The target was a polymerase nucleotidyl transferase domain-containing protein from Actinomycetes.

Target sequence: MSIADVTVVDAPHRRVTLEEVRAHREEILRIAERNKVSNVRVFGSVARGEADEDSDLDLLVDPGPHCSLFDLTGFALDVEGLLNVFTQVATPNGLKARIRDRVLSQAIAL

Starting minibinder sequence: MKERIEYALRAVNLFNPYDRDENDPLVKKWKEELLEYLYEILSEIEKENPGLEVEIYDKPRRYGGYEIDDPEELLKLILEYVKKISQ

Backbone model:
Amino acid sequence: MSIADVTVVDAPHRRVTLEEVRAHREEILRIAERNKVSNVRVFGSVARGEADEDSDLDLLVDPGPHCSLFDLTGFALDVEGLLNVFTQVATPNGLKARIRDRVLSQAIAL
Amino acid sequence: MKERIEYALRAVNLFNPYDRDENDPLVKKWKEELLEYLYEILSEIEKENPGLEVEIYDKPRRYGGYEIDDPEELLKLILEYVKKISQ
Repeated sequence: MSIADVTVVDAPHRRVTLEEVRAHREEILRIAERNKVSNVRVFGSVARGEADEDSDLDLLVDPGPHCSLFDLTGFALDVEGLLNVFTQVATPNGLKARIRDRVLSQAIAL
Repeated sequence: MKERIEYALRAVNLFNPYDRDENDPLVKKWKEELLEYLYEILSEIEKENPGLEVEIYDKPRRYGGYEIDDPEELLKLILEYVKKISQ
């Protein structure tokens, strides 16, 4: 094991717009398929048009029947690499009830 | 090993949302998957560094060995091992 150089991974930071995310729609959908997720939607500040340089990209997906946490992690990392912005991923049933309705109502399909 | 620990950091950050429903069956399944991954990492560290002792929550991991069922706590233990090895 090579453990001497473990570092905390810095999150990438930049402002991303919904239009920019949609410009990569086909690539994001391919990433989704290989990571066993579907129905990719954007929510949060990017969806509201309020994103700044400190904003995450917040994505909502439906997990497939064999989707693991590592598939979700892989999806988040691959989109983050594609768009160079820290990417967070949620699923509808994984959200607490108090925020689920708000997130679902604001979510915008790619 | 370094890449596995970095991946674990990202997975713990993704899993540890303040707004996730811990009673959801899928969230429970993901917690179990993450713990299994972290224990595999810990097992390899301990195998490669026999006799190395770290303390977490004022208890020596090596002598008492208790089962950690919180991914953040387990990741913290792993990082303490890494810190001690790099000294």

Every structure and outcome here reflects a computed view of the interface, not a laboratory measurement.

## Candidate 1: Ile5 and Arg10

The first candidate put phenylalanine in place of Ile5 and valine in place of Arg10, both in the binder's first helix. In the starting design, which served as the baseline, Ile5 rested on the target's Val6. Arg10 lay against target residues Thr73, Leu77 and Phe86, formed a salt bridge with Glu80 and hydrogen-bonded to the Thr87 backbone.

The predicted interaction lost a great deal of strength against the baseline, and no reliable pose emerged. Valine lacks arginine's reach and charge, a plausible cause, although the bulkier residue at position 5 may have contributed.

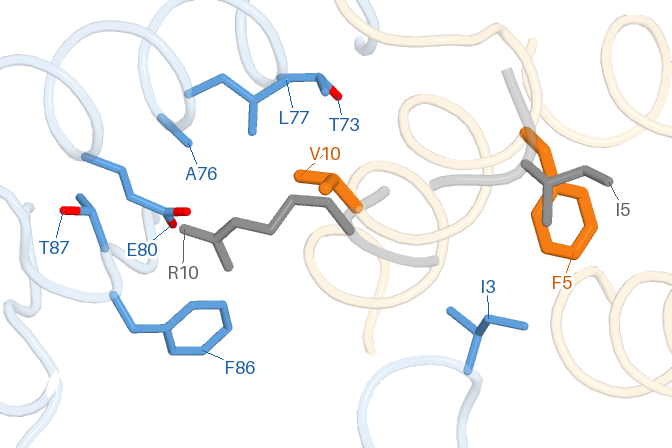
Valine in place of Arg10 and phenylalanine in place of Ile5, with old side chains gray, new ones orange and target residues, including Ile3, Glu80 and Thr87, blue. Dashes in these pictures mark polar contacts in a single prediction; the text counts only contacts that most of the models share.

## Candidate 2: Arg10 and Asp21

The binder received serine in place of Arg10, the partner of target Glu80, and tryptophan in place of Asp21, a loop residue whose backbone hydrogen-bonded to that of target Gly94.

The takeaway for this pair was that predicted binding deteriorated sharply. The binder could not be placed with confidence. Serine was probably too short to stand in for arginine, and tryptophan may also have disturbed the loop.

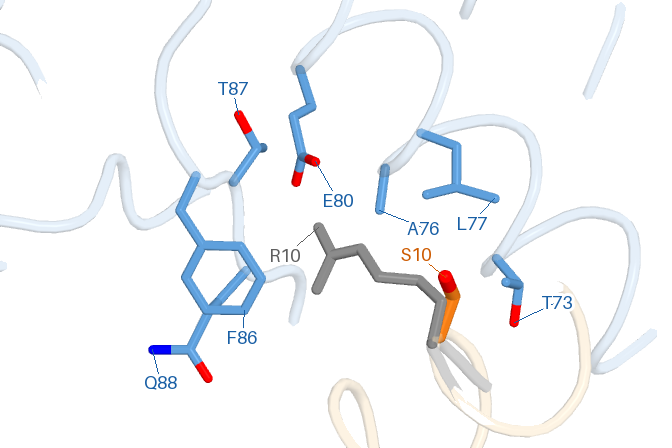
Serine in place of Arg10, with target residues Thr73, Leu77, Glu80 and Thr87.

## Candidate 3: Arg10 and Pro17

The binder's first helix took lysine in place of Arg10 and lysine in place of Pro17. The arginine spanned the target patch around Glu80 and Phe86, while the proline had no lasting contact.

Carrying both lysines, the modelled complex appeared less stable than the baseline. Lys10 kept the bonds to target Glu80 and Thr87 but traded Phe86 for Ala76, and Lys17 hydrogen-bonded to target Gln88. Binder Trp30 lost its bond to target Cys67. Charge alone may not have replaced arginine's broad, flat tip, though neither substitution was tested separately.

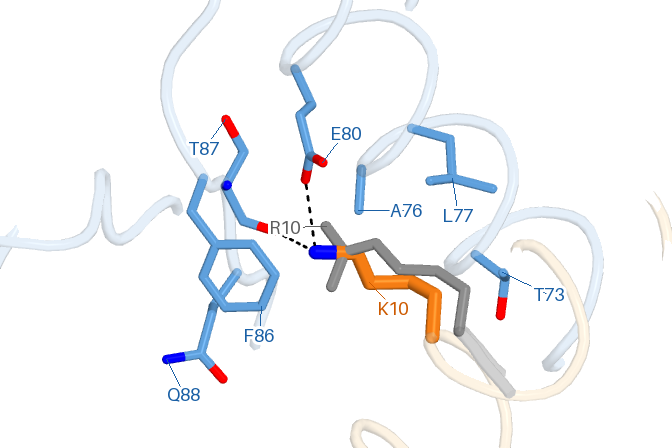
Lysine in place of Arg10, with target residues Ala76, Glu80, Phe86 and Thr87.

## Candidate 4: Ile85

This candidate had valine in place of Ile85, which grazed target Ile3 from the binder's fourth helix.

With this substitution, predicted binding stayed put. Val85 made no persistent contact, suggesting that the original light touch was worth little. The starting design remained the baseline.

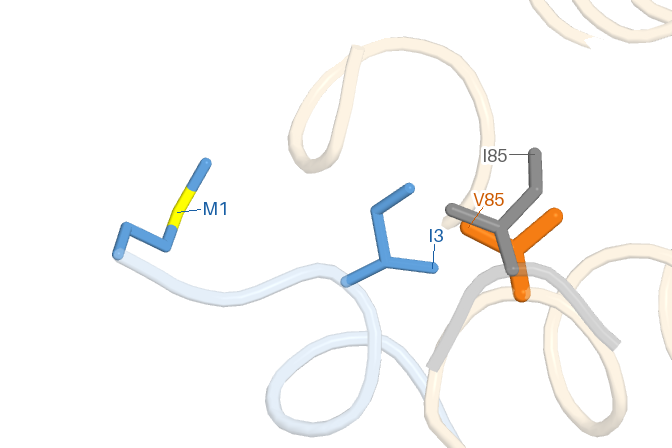
Valine in place of Ile85, with target residues Met1 and Ile3.

## Candidate 5: Leu14

The binder's first helix received valine in place of Leu14, which sat against target residues Leu72, Thr73 and Val89.

The variant's predicted interaction gained strength over the baseline, and the substitution was carried forward. Val14 retained only target Leu72, so the contacts did not explain the gain. A shorter hydrophobic side chain may have let the helix settle more comfortably.

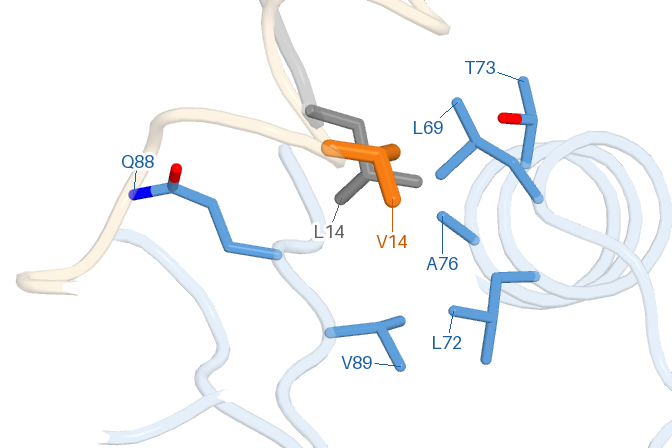
Valine in place of Leu14, with target residues Leu72, Thr73 and Val89.

## Candidate 6: Lys2 and Arg10

This candidate combined threonine in place of Lys2 with valine in place of Arg10. In the binder's first helix, Lys2 touched target Met1 and Val6, while Arg10 still bonded to target Glu80 and Thr87.

The upshot was a steep deterioration in computed binding, with no dependable pose. As in the first candidate, valine could supply neither of arginine's polar bonds, which again cast suspicion on position 10 without isolating it.

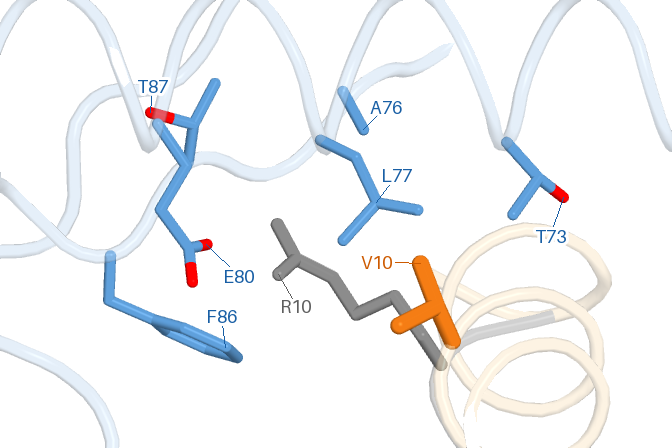
Valine in place of Arg10, with target residues Leu77, Glu80, Phe86 and Thr87.

## Candidate 7: Asp19

The loop after the binder's first helix took alanine in place of Asp19. The aspartate engaged target Lys96 through packing, a salt bridge and a hydrogen bond between backbones.

With alanine there, the modelled complex appeared as stable as the baseline, which was kept. Ala19 had no regular partner, but binder Tyr18 gained a hydrogen bond to target Thr91, and binder Val14 reached target Leu69. These gains may have offset the loss.

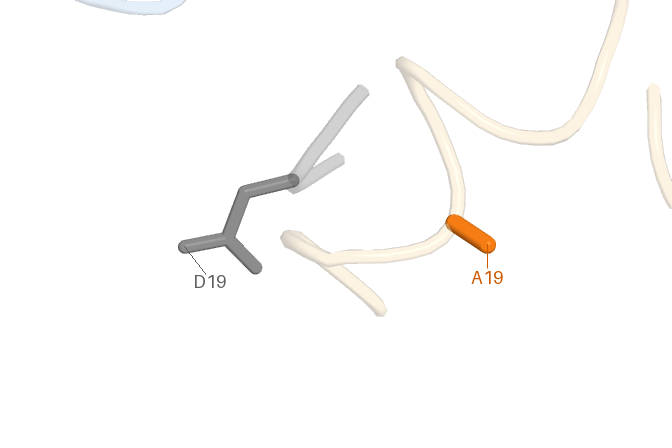
Alanine in place of Asp19, with the old binder laid onto the new pose and no target residue near enough to draw.

## Candidate 8: Trp30

The binder's second helix received lysine in place of Trp30. The tryptophan nestled among target residues Pro63, Ser68, Leu69, Leu72 and Thr91 and hydrogen-bonded to the Cys67 backbone.

On this substitution, predicted binding went far down, and no trustworthy pose remained. As the only change, it showed how much the model depended on Trp30. A flexible, charged lysine presumably could not cover the largely nonpolar surface that the indole ring had occupied.

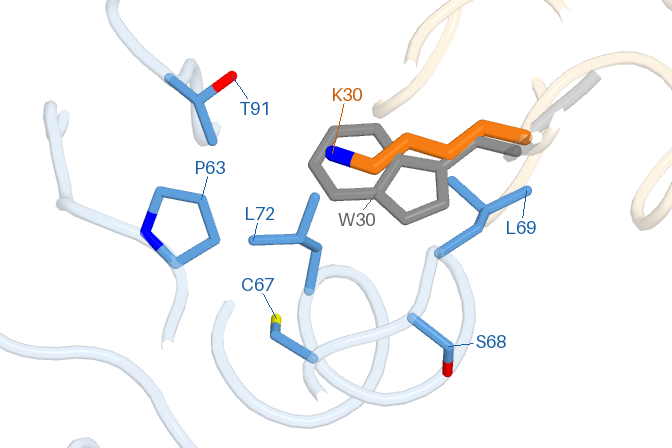
Lysine in place of Trp30, with target residues Pro63, Cys67, Leu69 and Leu72.

## Candidate 9: Pro17 and Tyr18

Where the binder's first helix ran into the loop, this candidate put methionine in place of Pro17 and phenylalanine in place of Tyr18. Neither old residue consistently touched the target in the baseline.

The interaction made by this variant was predicted to gain strength, and both substitutions joined Val14 in the baseline. Met17 leaned on target Gln88, and Phe18 settled against target Leu72, Ala90, Thr91 and Gly94. The backbones of binder Asp19 and Asn16 gained hydrogen bonds to target Gly94 and Lys96, respectively. Losing the hydroxyl may have made the ring easier to bury, and losing proline may have freed the backbone, but their shares could not be separated.

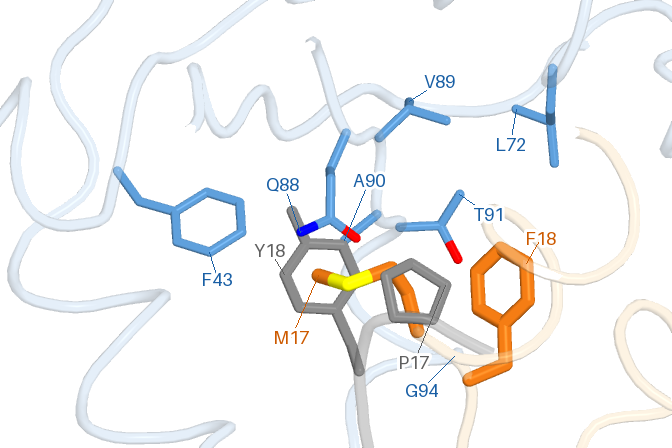
Phenylalanine in place of Tyr18 and methionine in place of Pro17, with the old binder laid onto the new pose beside target Leu72, Gln88, Ala90, Thr91 and Gly94.

## Candidate 10: Val14 and Trp30

The binder took glycine in place of Val14, which now touched target Thr73 and Val89, and leucine in place of Trp30, which covered the target patch around Pro63 and Leu69.

The takeaway here was that expected binding deteriorated severely. No pose could be assigned with confidence. Leucine offered neither the indole's breadth nor its hydrogen bond donor, while glycine removed a side chain and tends to loosen helices, so either could have been responsible.

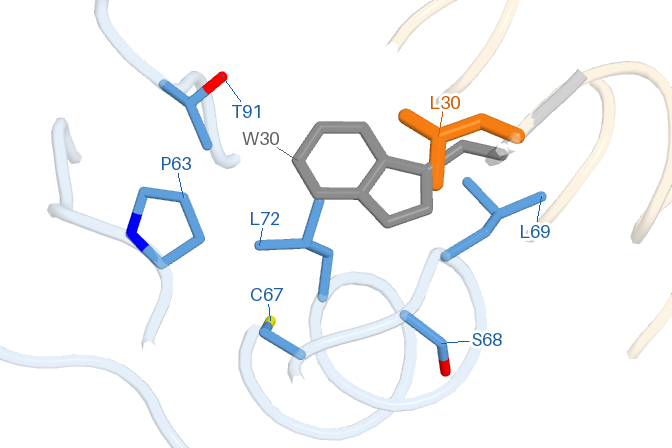
Leucine in place of Trp30, with target residues Pro63, Cys67, Leu69 and Thr91.

## Candidate 11: Ala11

This candidate had leucine in place of Ala11, which only brushed target Leu69, Phe70 and Thr73 from the binder's first helix.

Carrying the leucine, the computed complex appeared more stable, and it became the baseline. Leu11 packed against those same residues, probably filling a hydrophobic gap that alanine had left open. Binder Glu72 and Leu75 also gained contact with target Ile3, while binder Lys2 and Ile5 let go of target Val6.

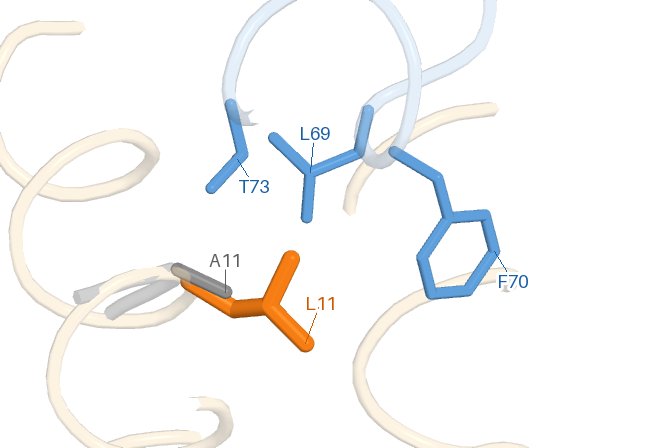
Leucine in place of Ala11, with target residues Leu69, Phe70 and Thr73.

## Candidate 12: Asp24 and Val27

The binder received asparagine in place of Asp24, a loop residue resting on target Asn93, and alanine in place of Val27, which skimmed target Gly94 from the second helix.

For this pair, predicted binding went down. Asn24 hardly reached target Asn93, and Ala27 had no stable contact. Binder Phe18 lost target Ala90, and binder Asp19 lost its bond to target Ala97. Despite some new packing along the first helix, the substitutions may have weakened support for the loop.

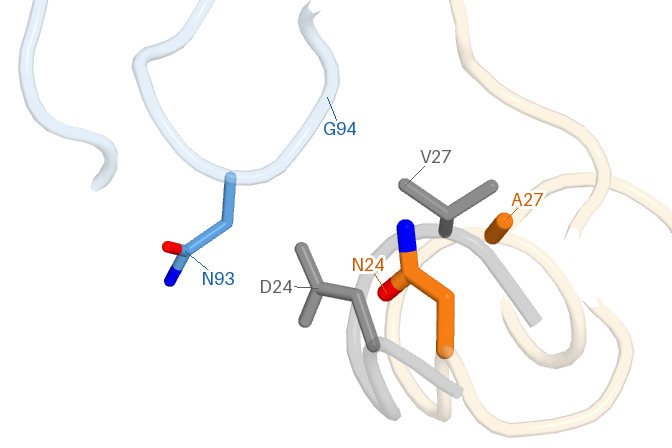
Asparagine in place of Asp24 and alanine in place of Val27, with target residues Asn93 and Gly94.

## Candidate 13: Leu9

The binder's first helix took isoleucine in place of Leu9, which lay against target Val6.

The modelled interaction kept the strength of the baseline, and the substitution was not adopted. Ile9 merely grazed target Thr7, suggesting that the exact packing here mattered little.

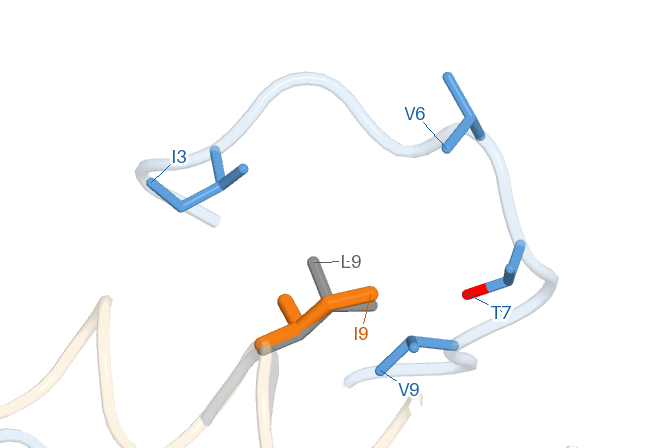
Isoleucine in place of Leu9, with target residues Ile3, Val6, Thr7 and Val9.

## Candidate 14: Leu26 and Trp30

The binder's second helix carried isoleucine in place of Leu26 and lysine in place of Trp30. Both old residues touched target Pro63, and the tryptophan extended across target Leu69 and Leu72.

The result was that predicted binding deteriorated greatly. The pose shifted, leaving Ile26 without a consistent partner and Lys30 just brushing target Ser68, while binder Phe18 lost target Ala90 and Thr91. Lysine alone at position 30 had already caused a large drop, making it the likely cause.

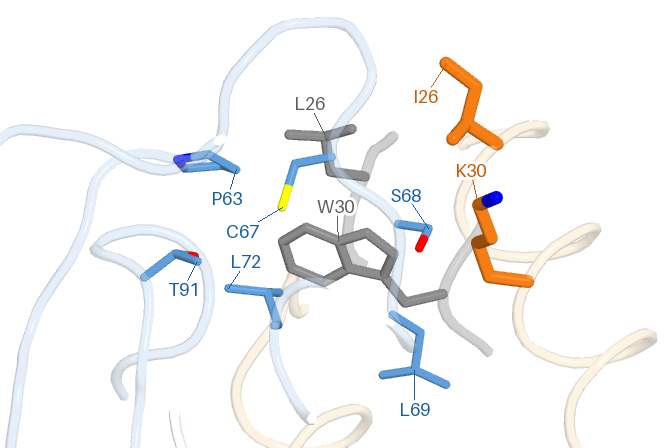
Lysine in place of Trp30 and isoleucine in place of Leu26, with target residues Pro63, Ser68, Leu69 and Leu72.

## Candidate 15: Lys29 and Leu79

This candidate put leucine in place of Lys29 in the binder's second helix and isoleucine in place of Leu79 in its fourth. Lys29 hydrogen-bonded to the backbone of target Cys67, and Leu79 lightly touched target Ile3.

Bearing both, the predicted complex appeared as stable as the baseline, which stayed unchanged. Leu29 made no lasting contact, and Ile79 met target Met1. The lysine's bond seemed dispensable, unless the new packing compensated for it.

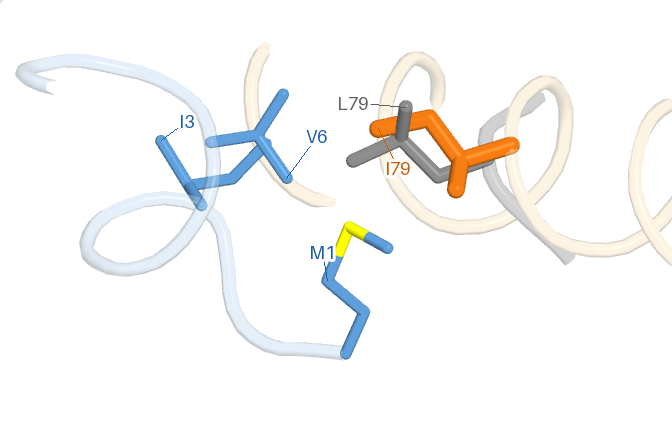
Isoleucine in place of Leu79, with target residues Met1, Ile3 and Val6.

## Candidate 16: Ser86

The binder's fourth helix received alanine in place of Ser86, which had no persistent target contact in the baseline.

With alanine, computed binding stayed put, as did the baseline. Ala86 was equally unengaged, so the hydroxyl had probably added little to the interface.

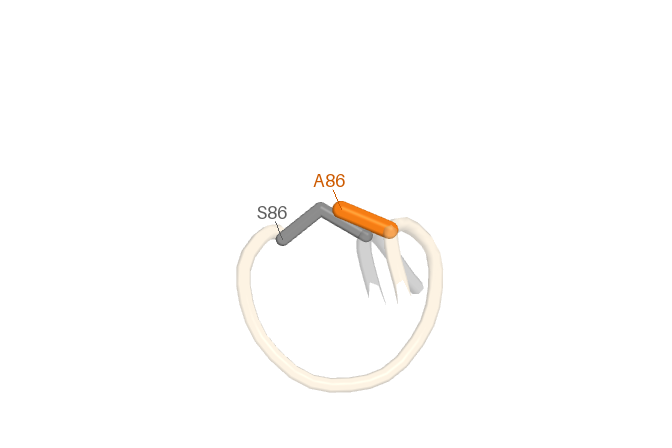
Alanine in place of Ser86, with no target residue close enough to show.

## Candidate 17: Asn16 and Lys76

The binder took aspartate in place of Asn16 in its first helix and glutamate in place of Lys76 in its fourth. Asn16 bonded through its backbone to target Lys96, and Lys76 rested on target Ile3.

The variant's interaction was predicted to match the baseline in strength, and neither substitution was kept. Asp16 preserved the bond, plausibly because it required no particular side chain. Binder Glu76 and Glu72 no longer held target Ile3, but binder Leu9 picked it up.

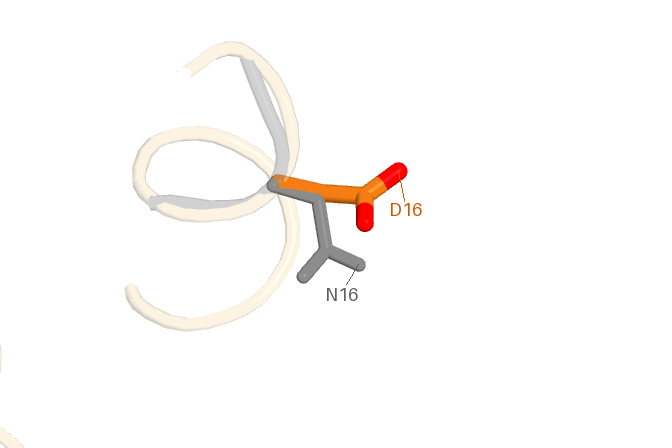
Aspartate in place of Asn16, with no target residue near enough to draw.

## Candidate 18: Gly65

This candidate had asparagine in place of Gly65, a binder loop residue with no regular target partner.

The takeaway was that expected binding held steady, leaving the baseline as it was. Asn65 found no partner either. Asparagine tolerates some backbone angles typical of glycine, which may have helped the loop accept it.

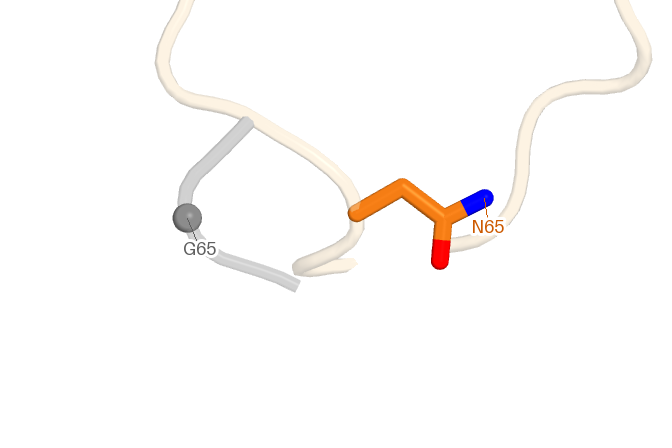
Asparagine in place of Gly65, with the old binder laid onto the new pose and no target residue close enough to show.

## Candidate 19: Trp30 and Leu75

The binder received asparagine in place of Trp30, which filled the target patch bordered by Pro63, Leu69 and Thr91, and tryptophan in place of Leu75, which touched target Ile3 from the fourth helix.

Carrying these substitutions, the modelled complex appeared less stable than the baseline. Asn30 touched target Leu69 and hydrogen-bonded to its backbone but gave up the rest of the patch, and Trp75 made no sustained contact. Losing the indole at position 30 was the likelier cause, with the new bond perhaps softening the loss.

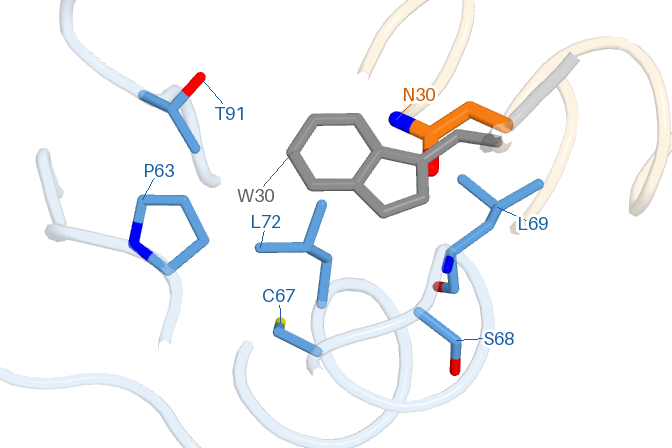
Asparagine in place of Trp30, with target residues Pro63, Leu69, Leu72 and Thr91.

## The final design

Candidate 11 was the best overall, with predicted binding far better than that of the starting design. It carried leucine in place of Ala11, valine in place of Leu14, methionine in place of Pro17 and phenylalanine in place of Tyr18.

Final sequence: MKERIEYALRLVNVFNMFDRDENDPLVKKWKEELLEYLYEILSEIEKENPGLEVEIYDKPRRYGGYEIDDPEELLKLILEYVKKISQ

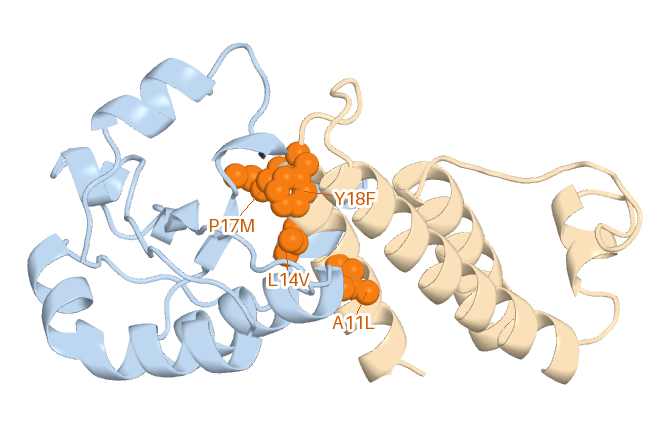
The whole final complex, with the target pale blue, the binder pale orange and the side chains that differ from the start as orange spheres.

## What the predictions favored

The predictions favored keeping binder Trp30, whose broad ring covered the target's Pro63, Leu69 and Leu72 while bonding to the Cys67 backbone. They also favored binder Arg10, which combined packing with bonds to target Glu80 and Thr87. Every candidate that replaced either fared worse, even with lysine at position 10, although Arg10 was never changed alone.

Around these anchors, the models preferred hydrophobic side chains of suitable size: leucine at binder position 11 against target Leu69 and Phe70, the smaller valine at 14 near target Thr73, and methionine and phenylalanine together at 17 and 18 along the target stretch from Gln88 to Gly94.

They argued against short side chains at binder position 10, smaller or charged ones at 30, and the paired substitution of Asp24 and Val27 near target Asn93 and Gly94. Modest changes facing the target's N-terminal helix, or away from the interface, left predicted binding about the same.